# Redesigning a nanobody against a DUF3168 domain-containing protein

The target, a DUF3168 domain-containing protein from Streptosporangiaceae: MSALWPVQQAIHAKVHPAAQAATSGPLAEVSGLWDEPPEGSTVPYLTFGEITETPMDDHTSRGYEVIVIINAWSDYTGNRQASLIIAEVVALLHRQPLDIDGWDLISIAHKADGVRKTSGNQSPNRRQAQARFRVWVTQPRQN

The starting nanobody, numbered sequentially rather than by an antibody scheme: DVQLVESGGGLVQPGGSLRLSCAASESVFSNNVVAWYRQGPGEQRELVAVISIEGTANYADSVKGRFTISRDNAKNMVYLLMSNLRPEDTAVYYCNRKGYEPWGQGTQVTVSS

Predicted starting complex, target first:
Amino acid sequence: MSALWPVQQAIHAKVHPAAQAATSGPLAEVSGLWDEPPEGSTVPYLTFGEITETPMDDHTSRGYEVIVIINAWSDYTGNRQASLIIAEVVALLHRQPLDIDGWDLISIAHKADGVRKTSGNQSPNRRQAQARFRVWVTQPRQN
Amino acid sequence: DVQLVESGGGLVQPGGSLRLSCAASESVFSNNVVAWYRQGPGEQRELVAVISIEGTANYADSVKGRFTISRDNAKNMVYLLMSNLRPEDTAVYYCNRKGYEPWGQGTQVTVSS
Repeated sequence: MSALWPVQQAIHAKVHPAAQAATSGPLAEVSGLWDEPPEGSTVPYLTFGEITETPMDDHTSRGYEVIVIINAWSDYTGNRQASLIIAEVVALLHRQPLDIDGWDLISIAHKADGVRKTSGNQSPNRRQAQARFRVWVTQPRQN
Repeated sequence: DVQLVESGGGLVQPGGSLRLSCAASESVFSNNVVAWYRQGPGEQRELVAVISIEGTANYADSVKGRFTISRDNAKNMVYLLMSNLRPEDTAVYYCNRKGYEPWGQGTQVTVSS
């Protein structure tokens, strides 16, 4: 059984409501964390990037290492807004509890981040801040 | 495009109350987090209240305890009850789904003695 979807759902359940409920700080302007942003939505928002899994079985359980990319998009002039948004996502996730349906969480850890300008004619200030997380999960052993 | 109409603003003395209303041209509120924002003269638009799809409200510290956001999904309406108003609450008030365009014209609230 793959952990890809349960891990994505768990991260969504932690981040998306926090962004939607925020009234102050960097998440106040963020609509949510999306697979695909809804029509009419505006930056800033968060999206899932690539999500990959690699088996990490041991003697007693099946496990996966799941690498999750999260992007923060903004049109603020400069890197500040996207950088602050991604820092809040890291704070929400790095070494924090995560309820993953059908799996035991061993750890979630922030592994890398960066920000880059991805502007074009219609989005002259567009920034993409990106964070990479390593999620290590195992299935409970059946006796 | 969705059109948003804010109403209920006006001139009020400090300590007074107003109830703002927000209508949308389409039934878009029932499946979205909706927020009230305000923008004072020469200021950036700031978020003051949000209400979740389930009806859970959250408020900016500056209005907590004085403002109440509510929704009526059957009427496709969102409201902001403002109590104990202060001069610093003077602004144009806007409603919208959080993180969406377009914006309405807003409704002016002026708190002055």

All structures and binding effects here are computed predictions, and none has been measured in a lab.

## Round 1: V to I at position 50, Y to F at position 59

The predicted binding call for this pair is a large loss. In the binder's CDR2 loop, V50 rests against target A21 and T23, while Y59 makes a backbone hydrogen bond with T23. The variant has no reliable placement on the target. Isoleucine may crowd a snug spot, or the tyrosine hydroxyl may matter. The starting nanobody remains the parent sequence.

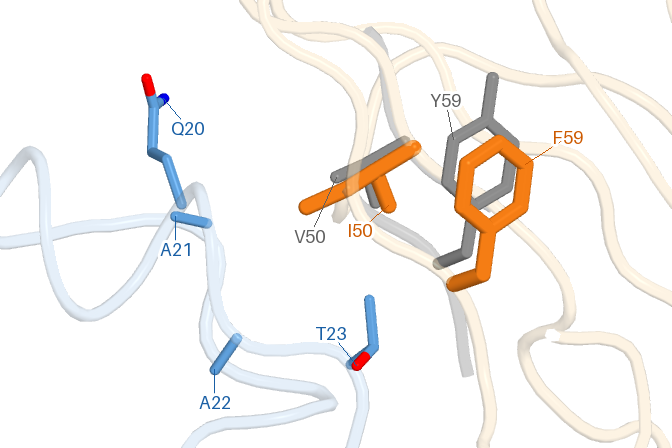
V to I at position 50 and Y to F at position 59, with old side chains gray, new ones orange and target Q20 through T23 blue. Dashes in these pictures mark polar contacts in a single prediction; the text counts only contacts that most of the models share.

## Round 2: V to I at position 50, Y to G at position 100

Under these substitutions, predicted affinity moves sharply downward. Y100, in the binder's CDR3 loop, lies against target loop residues P38, G40 and S41, and glycine has no side chain to cover them. No convincing complex forms, although the isoleucine, shared with round 1, could also be responsible.

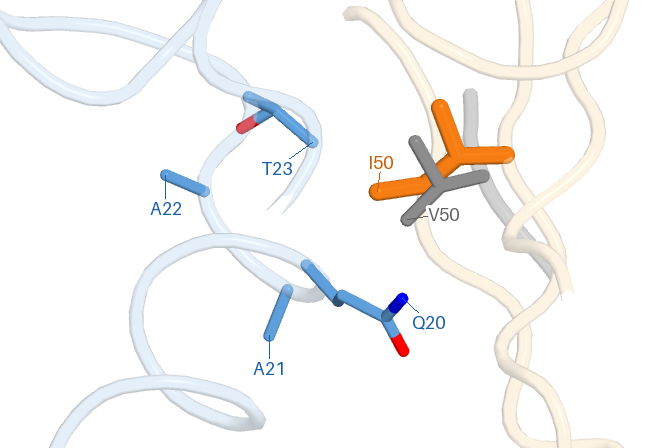
V to I at position 50, beside target Q20, A21, A22 and T23.

## Round 3: Y to M at position 100, E to G at position 101

With these changes, the binder is expected to bind about equally well. Its M100 reaches the same target residues as the tyrosine, so an aromatic ring seems unnecessary. Binder E101 shares a backbone hydrogen bond with target G40 and leans on T42, whereas glycine only grazes both. A gain at one position could be masking a loss at the other. Neither substitution is kept.

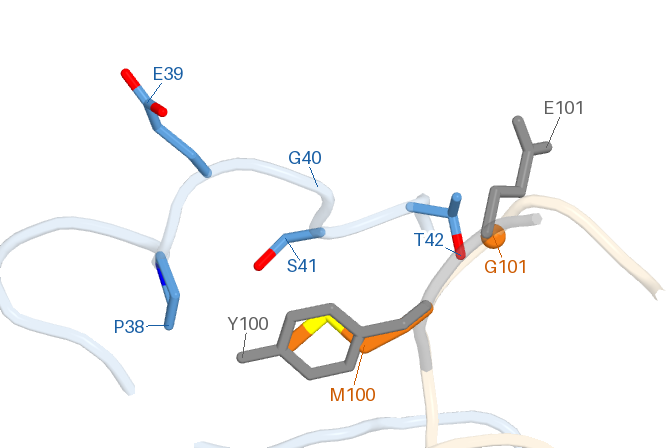
Y to M at position 100 and E to G at position 101, along target P38 through T42.

## Round 4: Y to R at position 59, G to D at position 99

Against this target, the pair is predicted to be strongly unfavorable. In the parent sequence, Y59 and G99 make backbone hydrogen bonds with target T23 and T42, respectively. The variant cannot be placed with confidence. Aspartate would bring a negative charge near target E29, so repulsion is plausible, though the arginine may contribute.

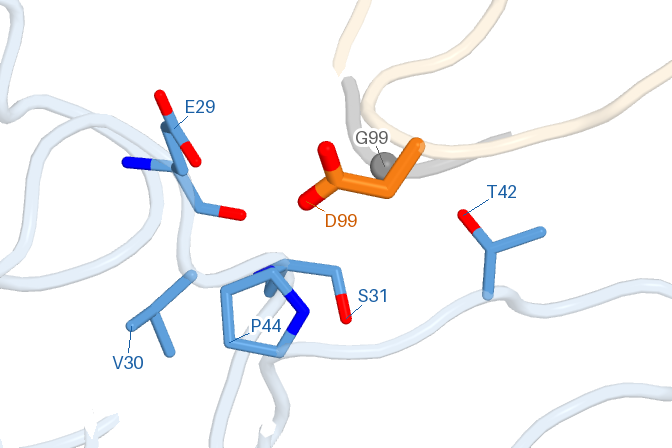
G to D at position 99, near target E29, S31 and T42.

## Round 5: N to L at position 58, G to Y at position 99

The computed call for these substitutions is a large loss. Binder N58 only brushes target A21 and T23, while G99 lies backbone to backbone with target T42. A bulky ring might disturb that pairing, but there is no dependable bound structure to show which change does the damage.

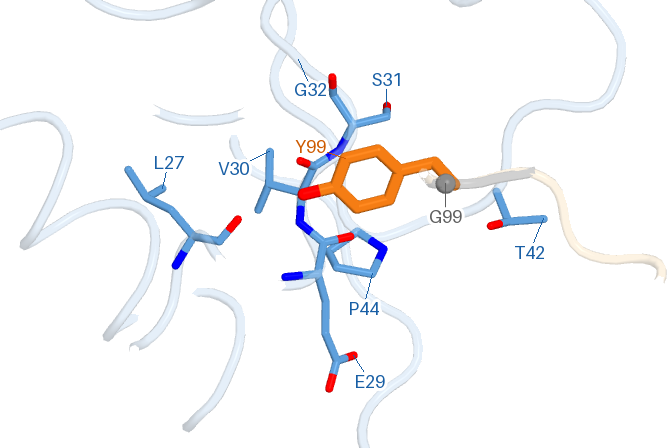
G to Y at position 99, overlaid on the parent's pose near target E29, S31, T42 and P44.

## Round 6: N to S at position 58, Y to Q at position 100

Under this pair, modelled affinity moves downward, and the binding geometry becomes uncertain. Since binder N58 has little contact to lose, suspicion falls on glutamine, whose polar amide may cover target P38 less well than tyrosine does. The serine cannot be ruled out.

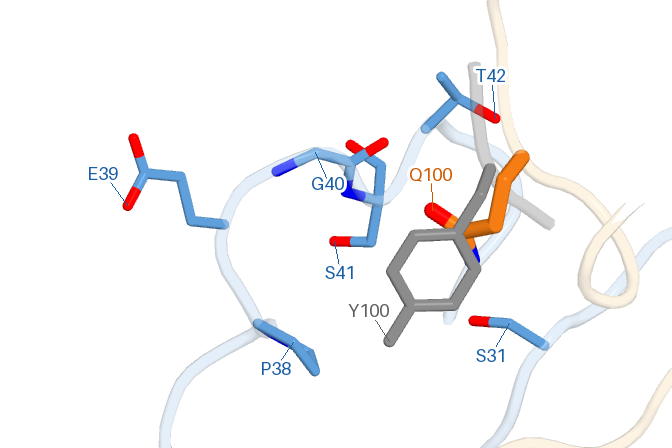
Y to Q at position 100, overlaid on the parent's pose beside target P38, G40 and S41.

## Round 7: V to P at position 33, Y to L at position 59

If these substitutions are made, the binder is predicted to bind worse. Its V33, in CDR1, touches target helix residue Q20, and its Y59 bonds with target T23. The variant finds no clear docking position. Proline removes a backbone hydrogen bond donor and may distort the local fold, while leucine may support CDR2 less well than tyrosine.

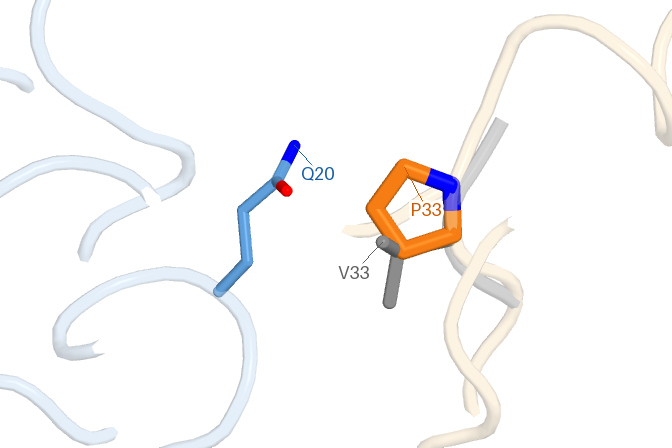
V to P at position 33, next to target Q20.

## Round 8: V to T at position 33, Y to K at position 100

This combination is computed to be strongly unfavorable. Threonine adds a hydroxyl where binder V33 meets target Q20, and lysine adds a charge where binder Y100 covers target P38. Both spots may prefer less polar partners, though the complex is too uncertain to reveal new contacts. The parent sequence is still the starting one.

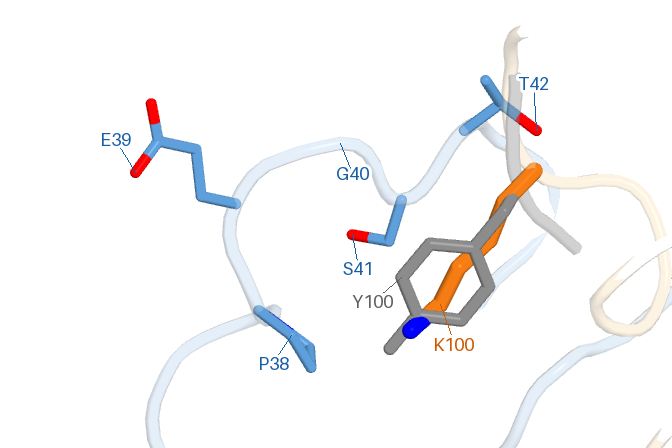
Y to K at position 100, overlaid on the parent's pose along target P38 through T42.

## Round 9: I to V at position 53, Y to M at position 100

The predicted binding call here is a gain. Binder position 53 has no lasting target contact before or after. M100 keeps the tyrosine's contacts with target P38 and S41 but gives up G40. Flexible, nonpolar methionine may fit this loop more comfortably, yet it brings no net gain in round 3, so the valine may matter too. Both substitutions enter the parent sequence.

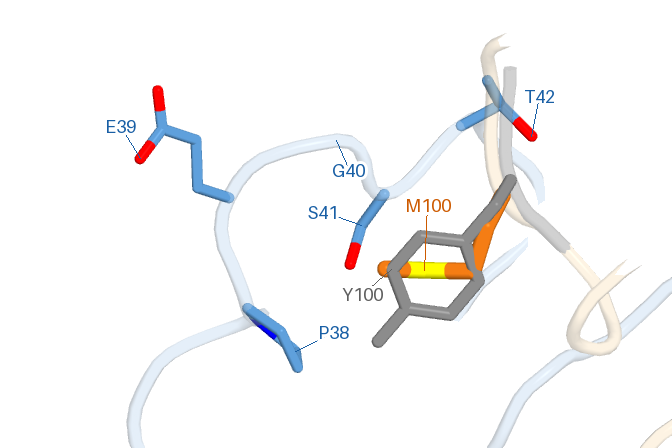
Y to M at position 100, beside target P38 through T42.

## Round 10: G to N at position 99, M to L at position 100

Under these changes, expected affinity falls steeply. The parent's G99 and M100 hold the target loop at T42, P38 and S41, while the variant has no trustworthy bound arrangement. Leucine is nonpolar like methionine, but its branched shape may fit poorly. Alternatively, asparagine may upset the backbone pairing.

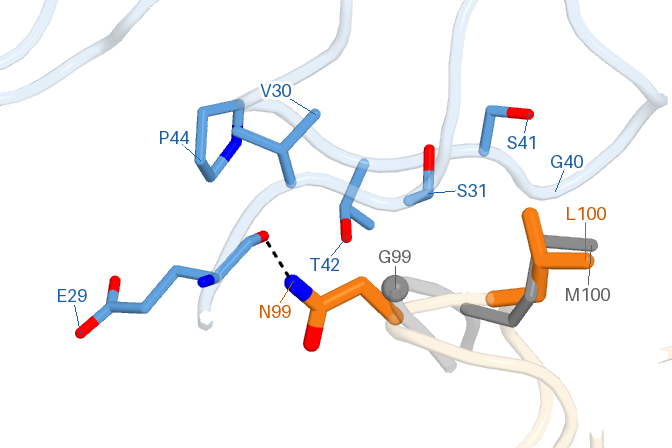
G to N at position 99 and M to L at position 100, near target E29, S31, S41 and T42.

## Round 11: V to P at position 33, K to D at position 98

With this pair, the binder is predicted to bind far worse. Its K98 hydrogen bonds to the backbone of target A19, Q20, A22 and A28, and joins binder V33 against Q20. Lysine's positive tip suits backbone carbonyl oxygens, whereas aspartate is short, negative and unable to donate those bonds. That probably explains why no credible complex emerges, although the proline also appears in round 7's loss.

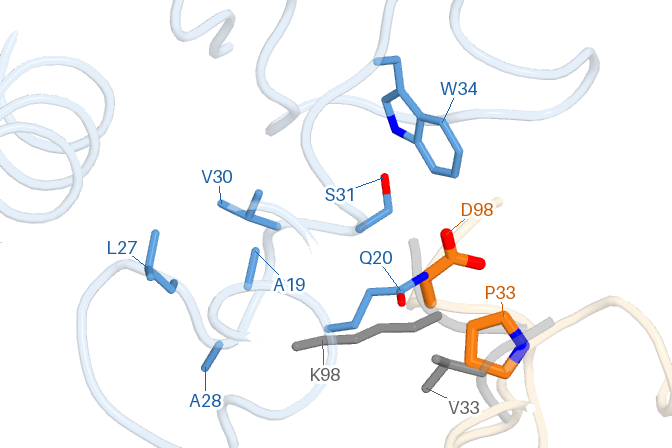
K to D at position 98 and V to P at position 33, overlaid on the parent's pose near target A19, Q20, L27 and A28.

## Round 12: N to F at position 58, G to K at position 99

The modelled effect of these substitutions is roughly neutral. Binder K99 preserves the backbone bonds with target T42, lies against E29 and S31, and forms a salt bridge with E29, so glycine is not essential here. Binder F58 rests on target A21, which asparagine only skims, but binder V50 loses touch with target T23. These changes may cancel, and neither substitution is kept.

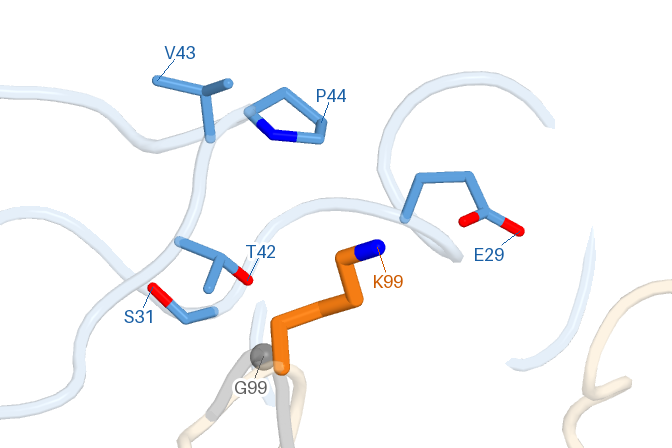
G to K at position 99, among target E29, S31 and T42.

## Round 13: V to I at position 28, V to M at position 34

The computed call for this CDR1 pair is a gain. Neither binder position touches the target consistently, before or after, so their own contacts do not explain it. Elsewhere, binder K98 picks up a contact with target V30, perhaps because the larger side chains adjust the nanobody's internal packing. Both join the parent sequence.

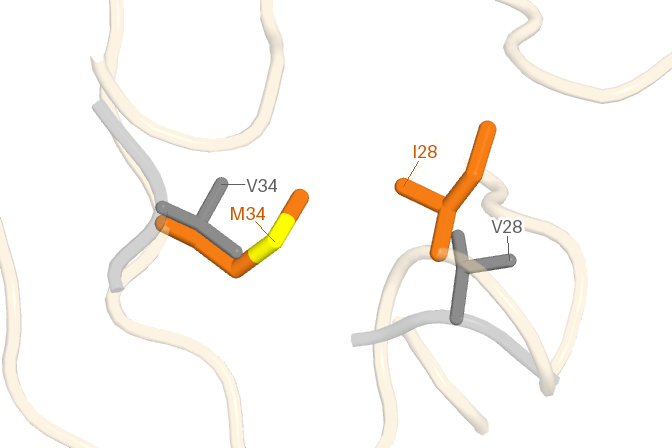
V to I at position 28 and V to M at position 34, with no target residue close enough to draw.

## Round 14: S to R at position 30, N to D at position 31

Under these substitutions, predicted affinity hardly moves. Neither the old nor the new binder residues engage the target steadily, so the added charges probably face solvent. The parent sequence stays as it is.

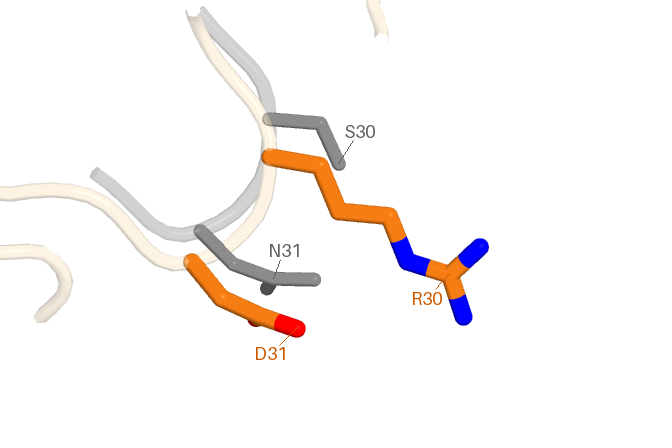
S to R at position 30 and N to D at position 31, with no target residue near enough to show.

## Round 15: V to P at position 53, G to K at position 99

If these changes are made, the binder is expected to bind better. Its K99 again keeps glycine's bonds with target T42 while adding contact with S31 and a salt bridge to E29. Binder K98 gains contacts with target A28 and S31. Binder position 53 still makes no steady contact, though proline may stiffen CDR2. Unlike in round 12, binder V50 keeps its hold on target T23, which may let the lysine pay off, but neither substitution is tested alone. Both are kept.

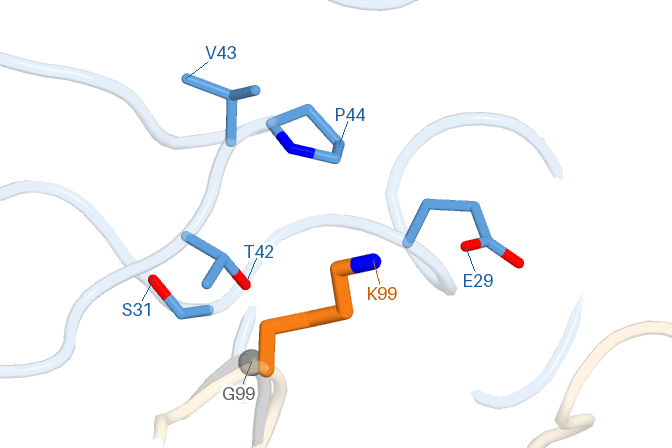
G to K at position 99, with target E29, S31, T42, V43 and P44.

## The resulting design

Round 15 gives the best design, predicted to bind far better than the start and modelled with a confident interface. It carries I28, M34, P53, K99 and M100.

Its sequence: DVQLVESGGGLVQPGGSLRLSCAASESIFSNNVMAWYRQGPGEQRELVAVISPEGTANYADSVKGRFTISRDNAKNMVYLLMSNLRPEDTAVYYCNRKKMEPWGQGTQVTVSS

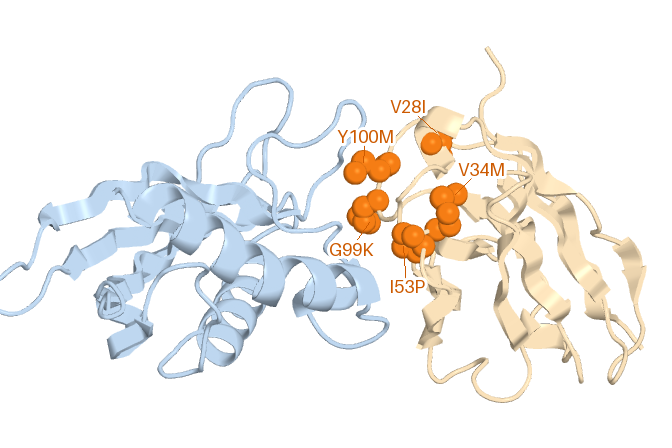
The final complex, with the target pale blue, the binder pale orange and side chains that differ from the start as orange spheres.

## What this target wants from a binder

The predictions favor an interface centered on CDR3. Lysine at binder position 98 donates hydrogen bonds to the backbone of target A19, A22, L27, A28 and V30. Lysine at 99 pairs with target E29 while its backbone holds T42. Position 100 suits methionine, which ends up against target W34, P38 and S41, although tyrosine also serves. Binder E101 bonds to target G40 through its backbone, and its side chain appears less critical.

A second patch sets binder V33, L47, V50 and Y59 against target Q20, A21 and T23, and the predictions favor leaving these largely nonpolar residues alone. Away from the interface, binder I28, M34 and P53 accompany gains, possibly by shaping the loops.

The predictions argue against aspartate at binder position 98, against aspartate, asparagine or tyrosine at 99, and against glycine, glutamine, lysine or leucine at 100. Each is tried alongside another substitution, so these are cautions rather than isolated effects.